The target is a DUF2442 domain-containing protein from Bacillota, possibly just one domain of it: MQSPDIKSVEILKEYSLILTFTNGEIKIFNMKPYLKYPIFKPLNNENEFKMFSIIDGTIEWNCGAELSIDTFYLGSKKFNKEELKEM

The starting binder is a nanobody: QVQLVESGGGLVQPGGSLRLSCAASGFNFNVYVMNWVRQPPGKGLEWVSGILSVGGLSTYADSVEGRFTIIRDNDKKMVYLQMTSLKTEDTAVYYCARYSWFGSLSGFDHEGQGTQVTVSS

Backbone model:
Amino acid sequence: MQSPDIKSVEILKEYSLILTFTNGEIKIFNMKPYLKYPIFKPLNNENEFKMFSIIDGTIEWNCGAELSIDTFYLGSKKFNKEELKEM
Amino acid sequence: QVQLVESGGGLVQPGGSLRLSCAASGFNFNVYVMNWVRQPPGKGLEWVSGILSVGGLSTYADSVEGRFTIIRDNDKKMVYLQMTSLKTEDTAVYYCARYSWFGSLSGFDHEGQGTQVTVSS
């Protein structure tokens, strides 16, 4: 099975991204575990975390950080709309 | 500079309807989940509804589901809350908001003044 491209990215909270894939799946991805690695450390800064583009079906940050489509697709979990509720 | 400007509130009788508007500027609106939150008199913030930017997926607090509809217009950078069957317990100041960035205990960044909704006979 080939991972689908990322169609859109939305910022949720606490380093979490909502990813909509070209196959219609909506998944949530946690960037927090990656922020300890040197290339990703700038993303601990809120302003850097917000500065990204979708390039070739994946996410590239202005600071130069990126992850593969497979990393995003296989490393994310199904988005439940209950994730939007704040209790 | 980030701005969220809420409007459309007012005094209505129980069972009435209102449509709230939120004009956004100064940030990349199209990549944020947008929410309505409210602050009833003497209480803290309460989440009301949220909507994804793409695909239009929306969710509602149990207390408003079936009565309120959240709508967004990404081209105009607007969020709306269509409220129907209003109850006295809906009385609150309503804010549109993004989720709080890291470090906030409230869970939401509400940068506007809000708009007052008062439901009273």
């Amino acid at each position: 099975m080939q991972s689908p491209d990322i169609k859109s990215v939305e910022i949720l909270k606490e380093y979490s991204l909502i990813l909509t894939f070209t196959n219609g799946e909506i998944k949530i991805f946690n960037m927090k575990p990656y922020l300890k690695y040197p290339i990703f450390k700038p993303l601990n800064n809120e302003n850097e975390f917000k500065m990204f583009s979708i390039i070739d079906g994946t996410i590239e940050w202005n600071c130069g950080a990126e992850l593969s489509i497979d990393t995003f697709y296989l490393g994310s979990k199904k988005f439940n709309k209950e994730e939007l509720k704040e209790m | 500079q980030v701005q969220l400007v809420e409007s459309g509130g007012g005094l209505v009788q129980p069972g009435g309807s209102l449509r709230l508007s939120c004009a956004a500027s100064g940030f990349n609106f199209n990549v944020y989940v947008m929410n309505w939150v409210r602050q009833p008199p003497g209480k803290g913030l309460e989440w009301v509804s949220g909507i994804l930017s793409v695909g239009g997926l929306s969710t509602y607090a149990d207390s408003v589901e079936g009565r309120f509809t959240i709508i967004r217009d990404n081209d105009k950078k607007m969020v709306y809350l269509q409220m129907t069957s209003l109850k006295t317990e809906d009385t609150a100041v309503y804010y549109c908001a993004r989720y709080s960035w890291f470090g906030s205990l409230s869970g939401f960044d509400h940068e506007g003044q809000g708009t007052q909704v008062t439901v009273s006979s």

Both chains are numbered sequentially, without an antibody numbering scheme. The site centers on a target strand running from K7 to K13. To one side lie the target's Y15, E46, F49 and F52; to the other, I18, I26 and the C-terminal stretch from F79 to M87.

The nanobody holds this strand with hydrogen bonds from V31 in its first binding loop, CDR1, and S53 and V54 in CDR2. Its CDR3 reaches toward the target's Y15, while framework residues W47 and D62 meet the target's C-terminal stretch.

Each candidate adds one or two mutations to the parent, the best design so far. All structures and binding effects here are model predictions, and experiments might show something different.

## Candidate 1: Y32→R and F102→P

Together, Y32→R and F102→P are a predicted regression from the parent. In the parent, these two aromatic rings rest against the target's I11 and Y15, respectively. The candidate cannot be placed reliably, so its contacts are unknown. Charge beside an isoleucine or a proline constraining CDR3 could each be responsible.

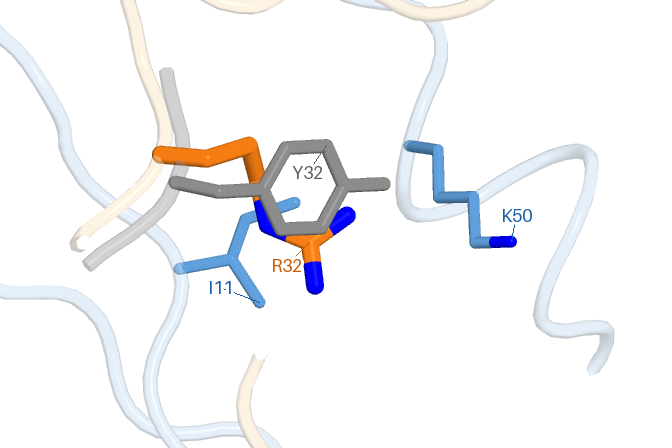
Y32→R near the target's I11 and K50, with the old side chain gray, the new one orange and target residues blue. Each close-up shows one of several predicted models, with close polar atoms joined by dashes; the description keeps to bonds found in a majority of the models.

## Candidate 2: L52→W and Y99→S

Given L52→W and Y99→S, affinity is expected to decrease. The parent's L52 nestles among the target's E10, I18, I26, F79 and L84. Its Y99 lies against the target's L12, K13 and L84, hydrogen bonding to the L84 backbone. No dependable pose emerges, but tryptophan may crowd the first patch while serine leaves the second bare.

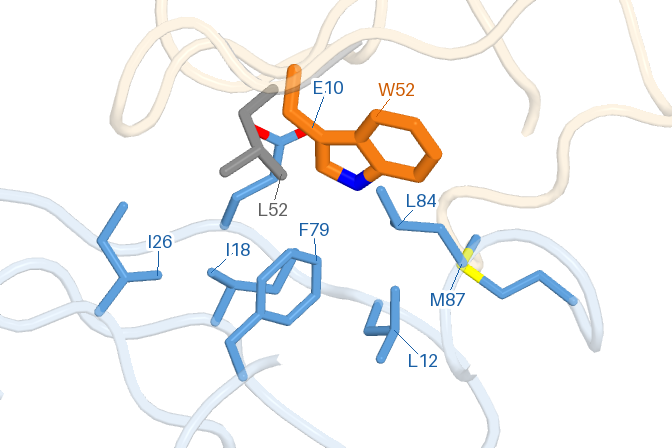
L52→W among the target's E10, I18, I26, F79 and L84.

## Candidate 3: L52→Y

With L52→Y alone, predicted affinity falls. Leucine fits a largely hydrophobic patch around the target's I18, I26 and F79, whereas the tyrosine version has no clear placement. A rigid ring with a polar tip probably suits that space less well.

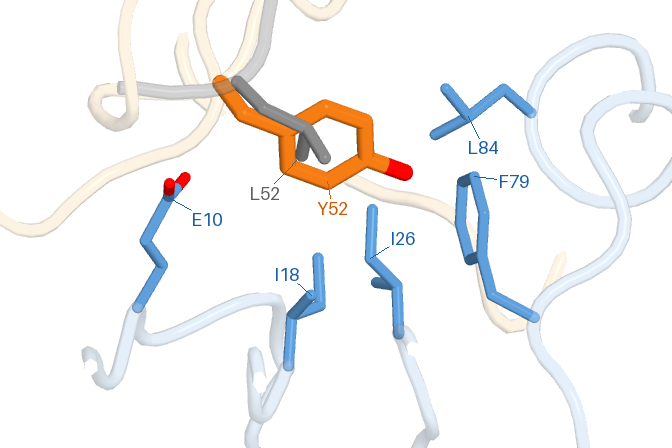
L52→Y with the target's E10, I18, I26, F79 and L84.

## Candidate 4: S53→R

With S53→R, the binder's modelled hold loosens. Serine sits against the target's E10 and makes a backbone hydrogen bond to it. Arginine might seem a natural partner for glutamate, but the complex becomes uncertain, suggesting that room matters more here than charge.

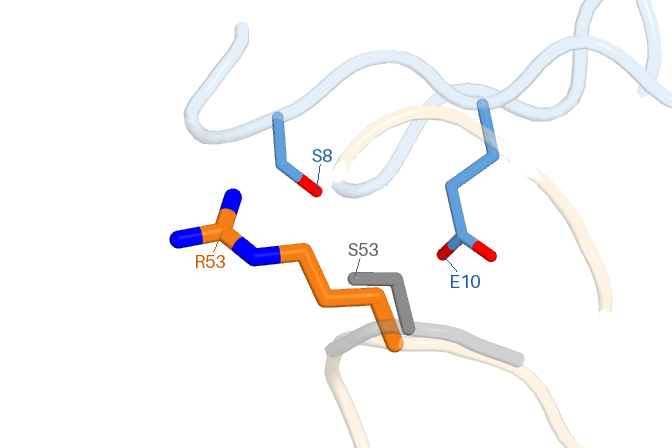
S53→R beside the target's S8 and E10.

## Candidate 5: Y32→L and V54→N

The pair Y32→L and V54→N marks a computed step back from the parent. There, Y32 covers the target's I11, and V54 touches the target's S8 while making a backbone hydrogen bond to E10. Without a trustworthy new structure, the loss cannot be assigned to either mutation.

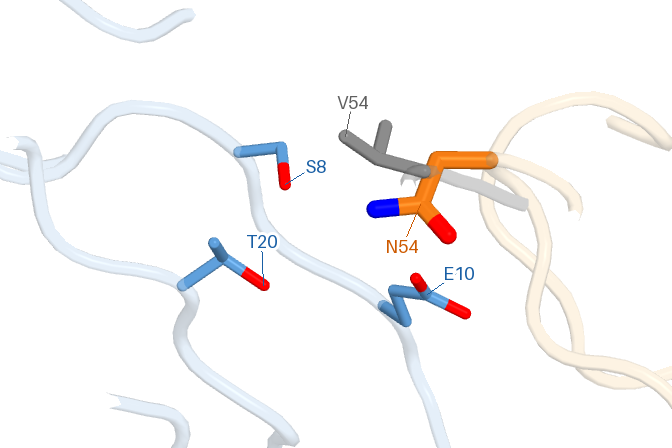
V54→N near the target's S8, E10 and T20.

## Candidate 6: L52→R and V54→Y

After L52→R and V54→Y, affinity is predicted to drop. The new arrangement is unresolved, but arginine would bring charge to where leucine meets the target's I18, I26 and F79. That seems a likely cost, though the bulkier residue at binder position 54 may contribute.

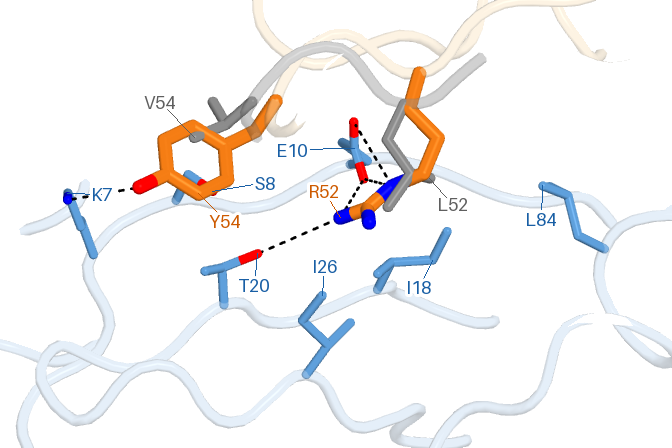
L52→R and V54→Y with the target's K7, S8, E10, I18 and I26.

## Candidate 7: F102→A

With F102→A, the binder's predicted affinity rises. Alanine still touches the target's Y15, as phenylalanine does, so the ring is unnecessary for that contact. The contacts alone do not explain the gain; perhaps a smaller side chain lets CDR3 settle more easily. This candidate becomes the parent.

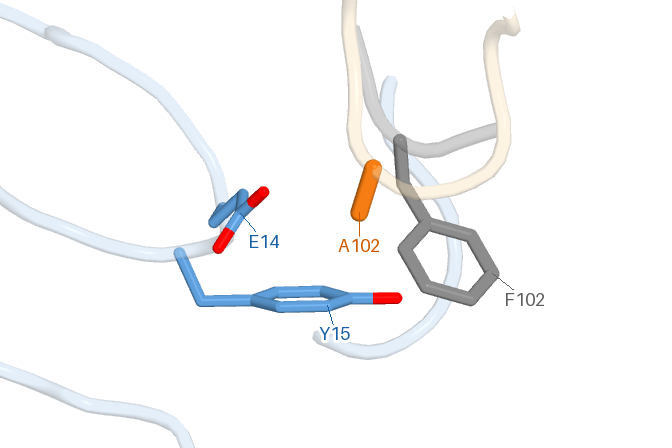
F102→A beside the target's E14 and Y15.

## Candidate 8: V31→N and G107→N

With V31→N and G107→N, the modelled hold tightens. Like valine, N31 leans on the target's F52 and bonds backbone to backbone with I11, a link that needs no particular side chain. Binder position 107 merely trades a glancing contact with the target's E86 for one with M87. Neither change clearly explains the result, and both carry forward.

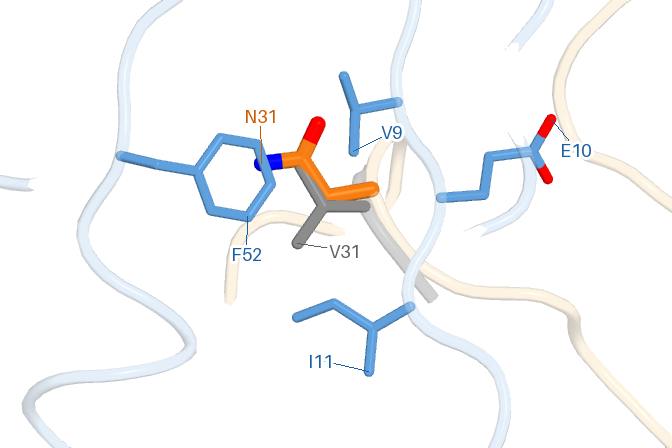
V31→N with the target's V9, E10, I11 and F52.

## Candidate 9: T59→R

T59→R is a large predicted regression from the parent. Threonine lies against the target's K81, and the arginine version cannot be positioned with confidence. A long, positive side chain next to a lysine plausibly brings both crowding and repulsion.

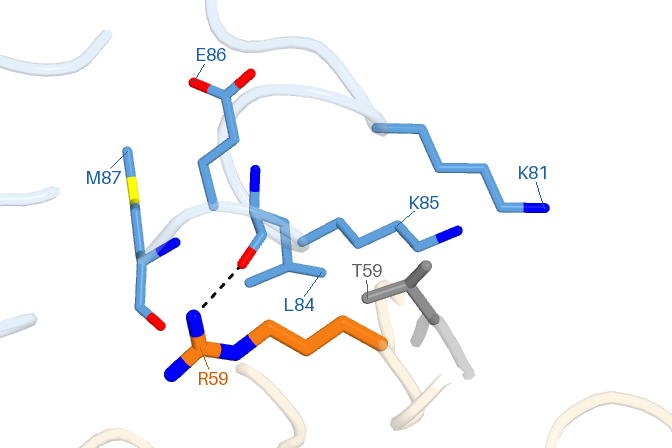
T59→R near the target's K81, L84 and K85.

## Candidate 10: V33→R and L52→N

Given V33→R and L52→N, affinity is expected to decrease sharply. Both parent residues touch the target's L84, and L52 also reaches the rest of that hydrophobic patch. No reliable pose remains. Charged and polar groups are costly to strip of water, which probably makes them poor substitutes here.

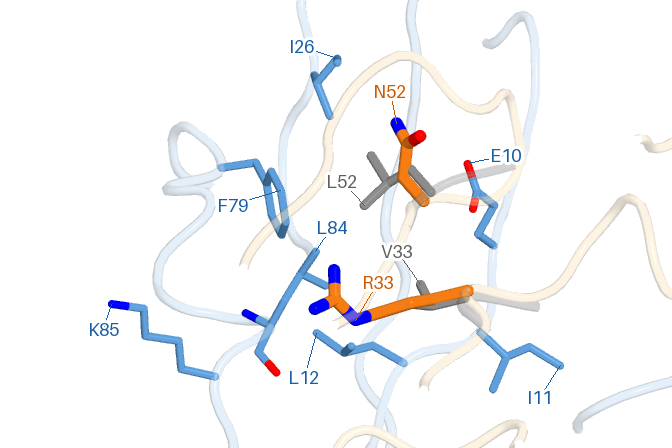
V33→R and L52→N laid onto the parent's pose, near the target's L12, I26, F79 and L84.

## Candidate 11: V54→E and W101→L

With V54→E and W101→L, computed affinity rises. E54 keeps the backbone hydrogen bond to the target's E10, gains contacts with K7, S8 and T20, and forms a salt bridge with K7. L101 retains tryptophan's contacts with the target's Y15, E46 and F49 and adds a backbone-to-backbone hydrogen bond with E14.

Charge pairing, a closer approach by CDR3, or both could account for the gain. Both mutations join the parent.

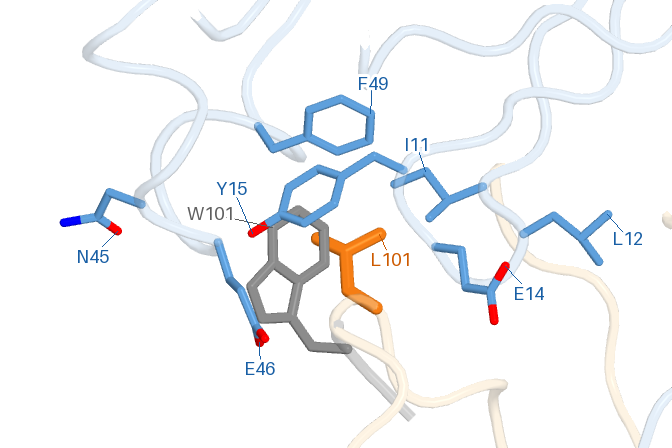
W101→L among the target's E14, Y15, E46 and F49.

## Candidate 12: L101→V and N107→G

With L101→V and N107→G, the predicted grip tightens. V101 keeps leucine's contacts, adds the target's K50, and now bonds to the backbones of both E14 and Y15. Next door, the binder's A102 gains contact with the target's Y15 and E46. Restoring glycine at binder position 107 gives up only a faint brush with the target's E86.

Compact valine may seat the loop more snugly, although its effect is not isolated. This candidate is the new parent.

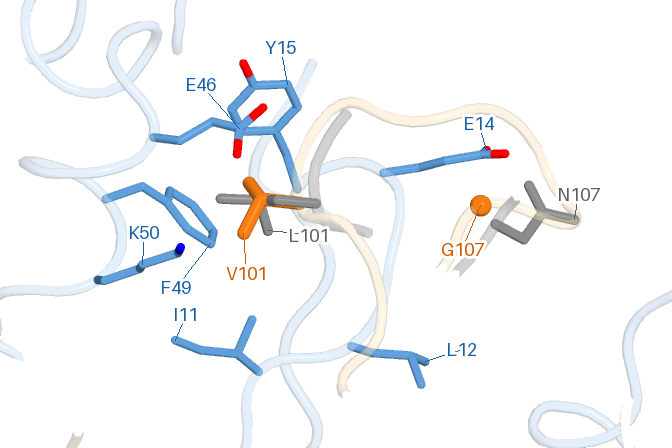
L101→V and N107→G with the target's E14, Y15, E46, F49 and K50.

## Candidate 13: S53→N and F108→W

Combining S53→N and F108→W brings a major predicted setback. The parent's S53 sits against the target's E10, and its F108 against the target's E86. Both replacements are larger and either might fit poorly, but the modelled complex is too uncertain to tell.

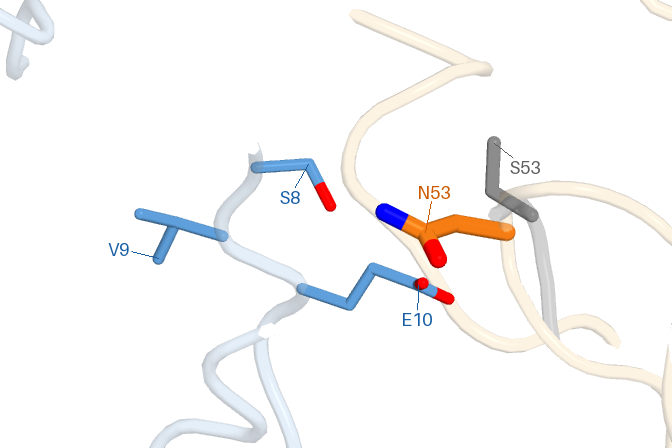
S53→N laid onto the parent's pose, beside the target's S8, V9 and E10.

## Candidate 14: V33→Q and E54→Q

After V33→Q and E54→Q, affinity is expected to fall steeply. No convincing pose is found. Neutral glutamine cannot reproduce E54's salt bridge with the target's K7, and at binder position 33 it replaces a hydrophobic partner for the target's L84. Either loss could matter.

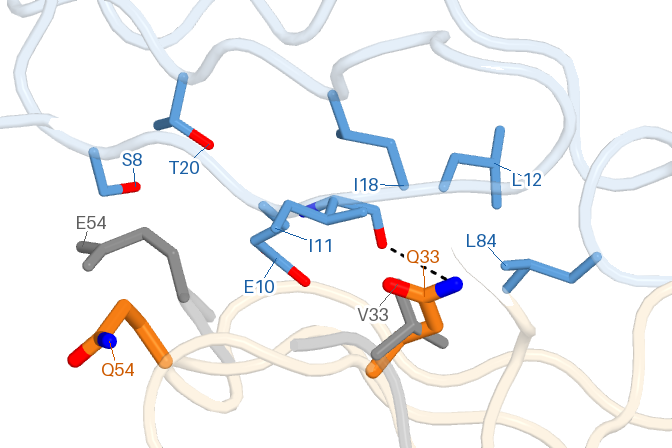
V33→Q and E54→Q with the target's S8, E10, L12, T20 and L84.

## Candidate 15: E54→T and S104→D

With E54→T and S104→D, predicted affinity falls. T54 hydrogen bonds to the target's T20 but loses the K7 salt bridge and the backbone bond to E10. Where S104 grazes the target's E14, aspartate makes no lasting contact.

Elsewhere, the binder's S53 gains a hydrogen bond to the target's E10, while A102 loses touch with the target's E46. The new bonds apparently do not offset the losses.

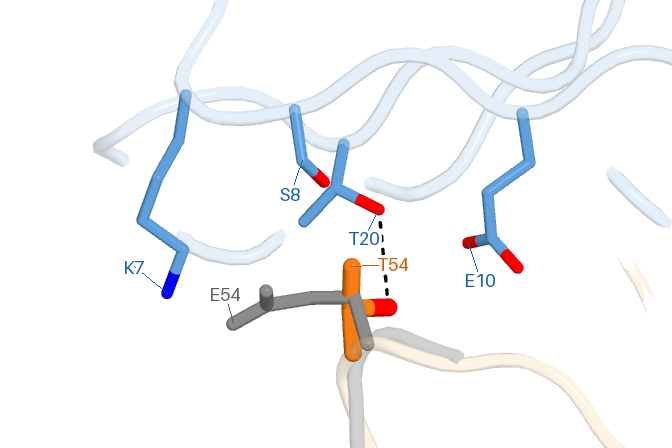
E54→T near the target's K7, S8, E10 and T20.

## Candidate 16: S58→Y and V101→R

With S58→Y and V101→R, the modelled hold loosens greatly. The parent's S58 only skims the target's K81, whereas V101 is closely surrounded by the target's Y15, E46, F49 and K50. Arginine in that space is the likelier cause, though the candidate has no reliable placement to confirm it.

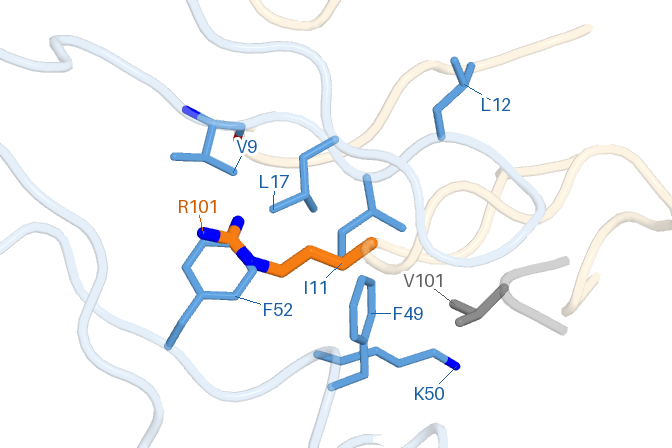
V101→R laid onto the parent's pose, near the target's I11, F49, K50 and F52.

## Candidate 17: Y32→Q

Y32→Q is a predicted step down from the parent. Tyrosine rests on the target's I11, while glutamine makes only marginal contact with E10 and I11. The broad ring probably covers isoleucine better than a flexible polar chain can.

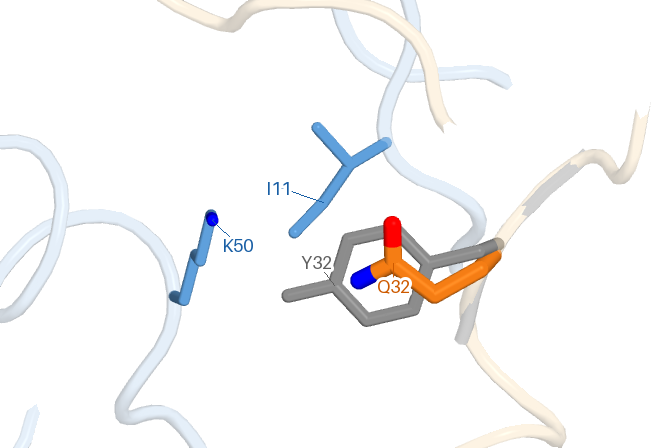
Y32→Q with the target's I11 and K50.

## Candidate 18: E54→Y and F108→K

Given E54→Y and F108→K, affinity is predicted to decrease. Y54 keeps glutamate's neighbors and backbone bond, but offers the target's K7 a hydrogen bond in place of a salt bridge. K108 loses phenylalanine's contact with the target's E86, despite their opposite charges.

The binder's W47 gains a hydrogen bond to the target's L84 backbone, and A102 parts from the target's E46. Either mutation could drive the net loss.

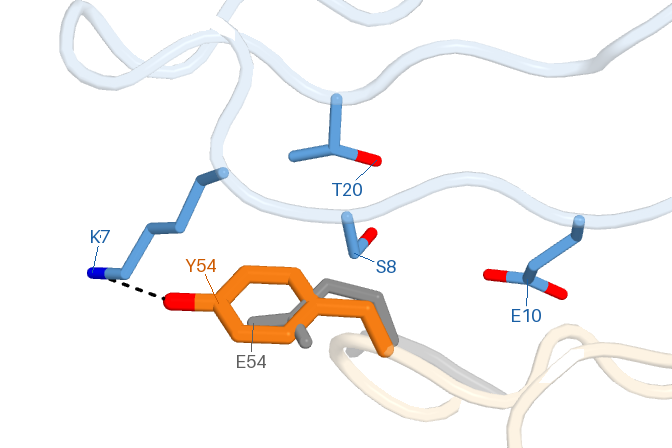
E54→Y beside the target's K7, S8, E10 and T20.

## Candidate 19: S100→I

With S100→I, computed affinity falls a long way. Serine has only slight contact with the target's L12, K13 and E14, so lost contacts explain little, and the new pose is uncertain. Branched isoleucine may distort the loop between the binder's Y99 and V101.

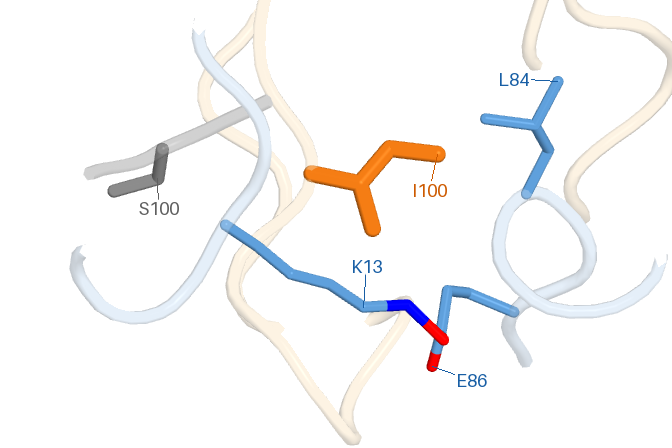
S100→I laid onto the parent's pose, with the target's K13, L84 and E86.

## What the target wants

The best design is candidate 12, which carries V31→N, V54→E, W101→V and F102→A relative to the start. It is predicted to bind far better, and its interface is modelled with confidence.

Its sequence is: QVQLVESGGGLVQPGGSLRLSCAASGFNFNNYVMNWVRQPPGKGLEWVSGILSEGGLSTYADSVEGRFTIIRDNDKKMVYLQMTSLKTEDTAVYYCARYSVAGSLSGFDHEGQGTQVTVSS

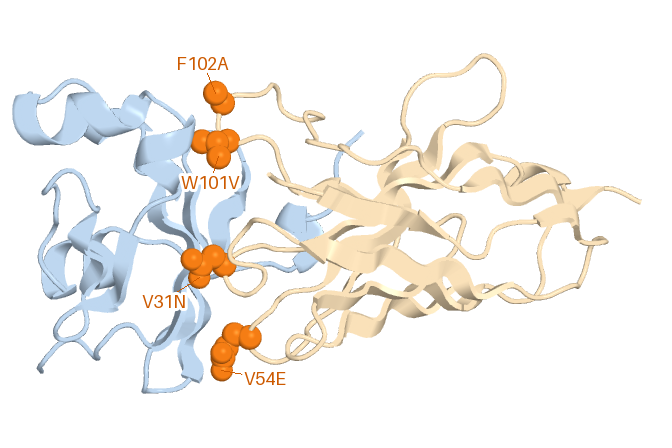
The final complex, with the target pale blue, the binder pale orange and side chains that differ from the start as orange spheres.

The predictions favor a binder that holds the target's E10, I11, E14 and Y15 through backbone hydrogen bonds, with hydrophobic contacts alongside. The binder's L52 fits the target's I18, I26, F79 and L84 patch, its V33, W47 and Y99 gather around that same L84, and its aromatic Y32 covers the target's I11.

In CDR3, the predictions favor compact residues: serine at 100, valine at 101 and alanine at 102. They also favor acidic side chains that reach target lysines, with E54 pairing with K7 and the unchanged D62 with K85. Support for E54 and V101, like that for N31 and for keeping F108, comes from paired mutations and is less direct.

The models disfavor extra bulk at binder positions 52, 53 and 100, and arginine at 59. Paired mutations also warn against polar or charged residues at 33 and 52, and arginine at 101. A nearby opposite charge is not enough to justify a mutation: against this target, the predictions favor side chains that fit the space and preserve the backbone bonds.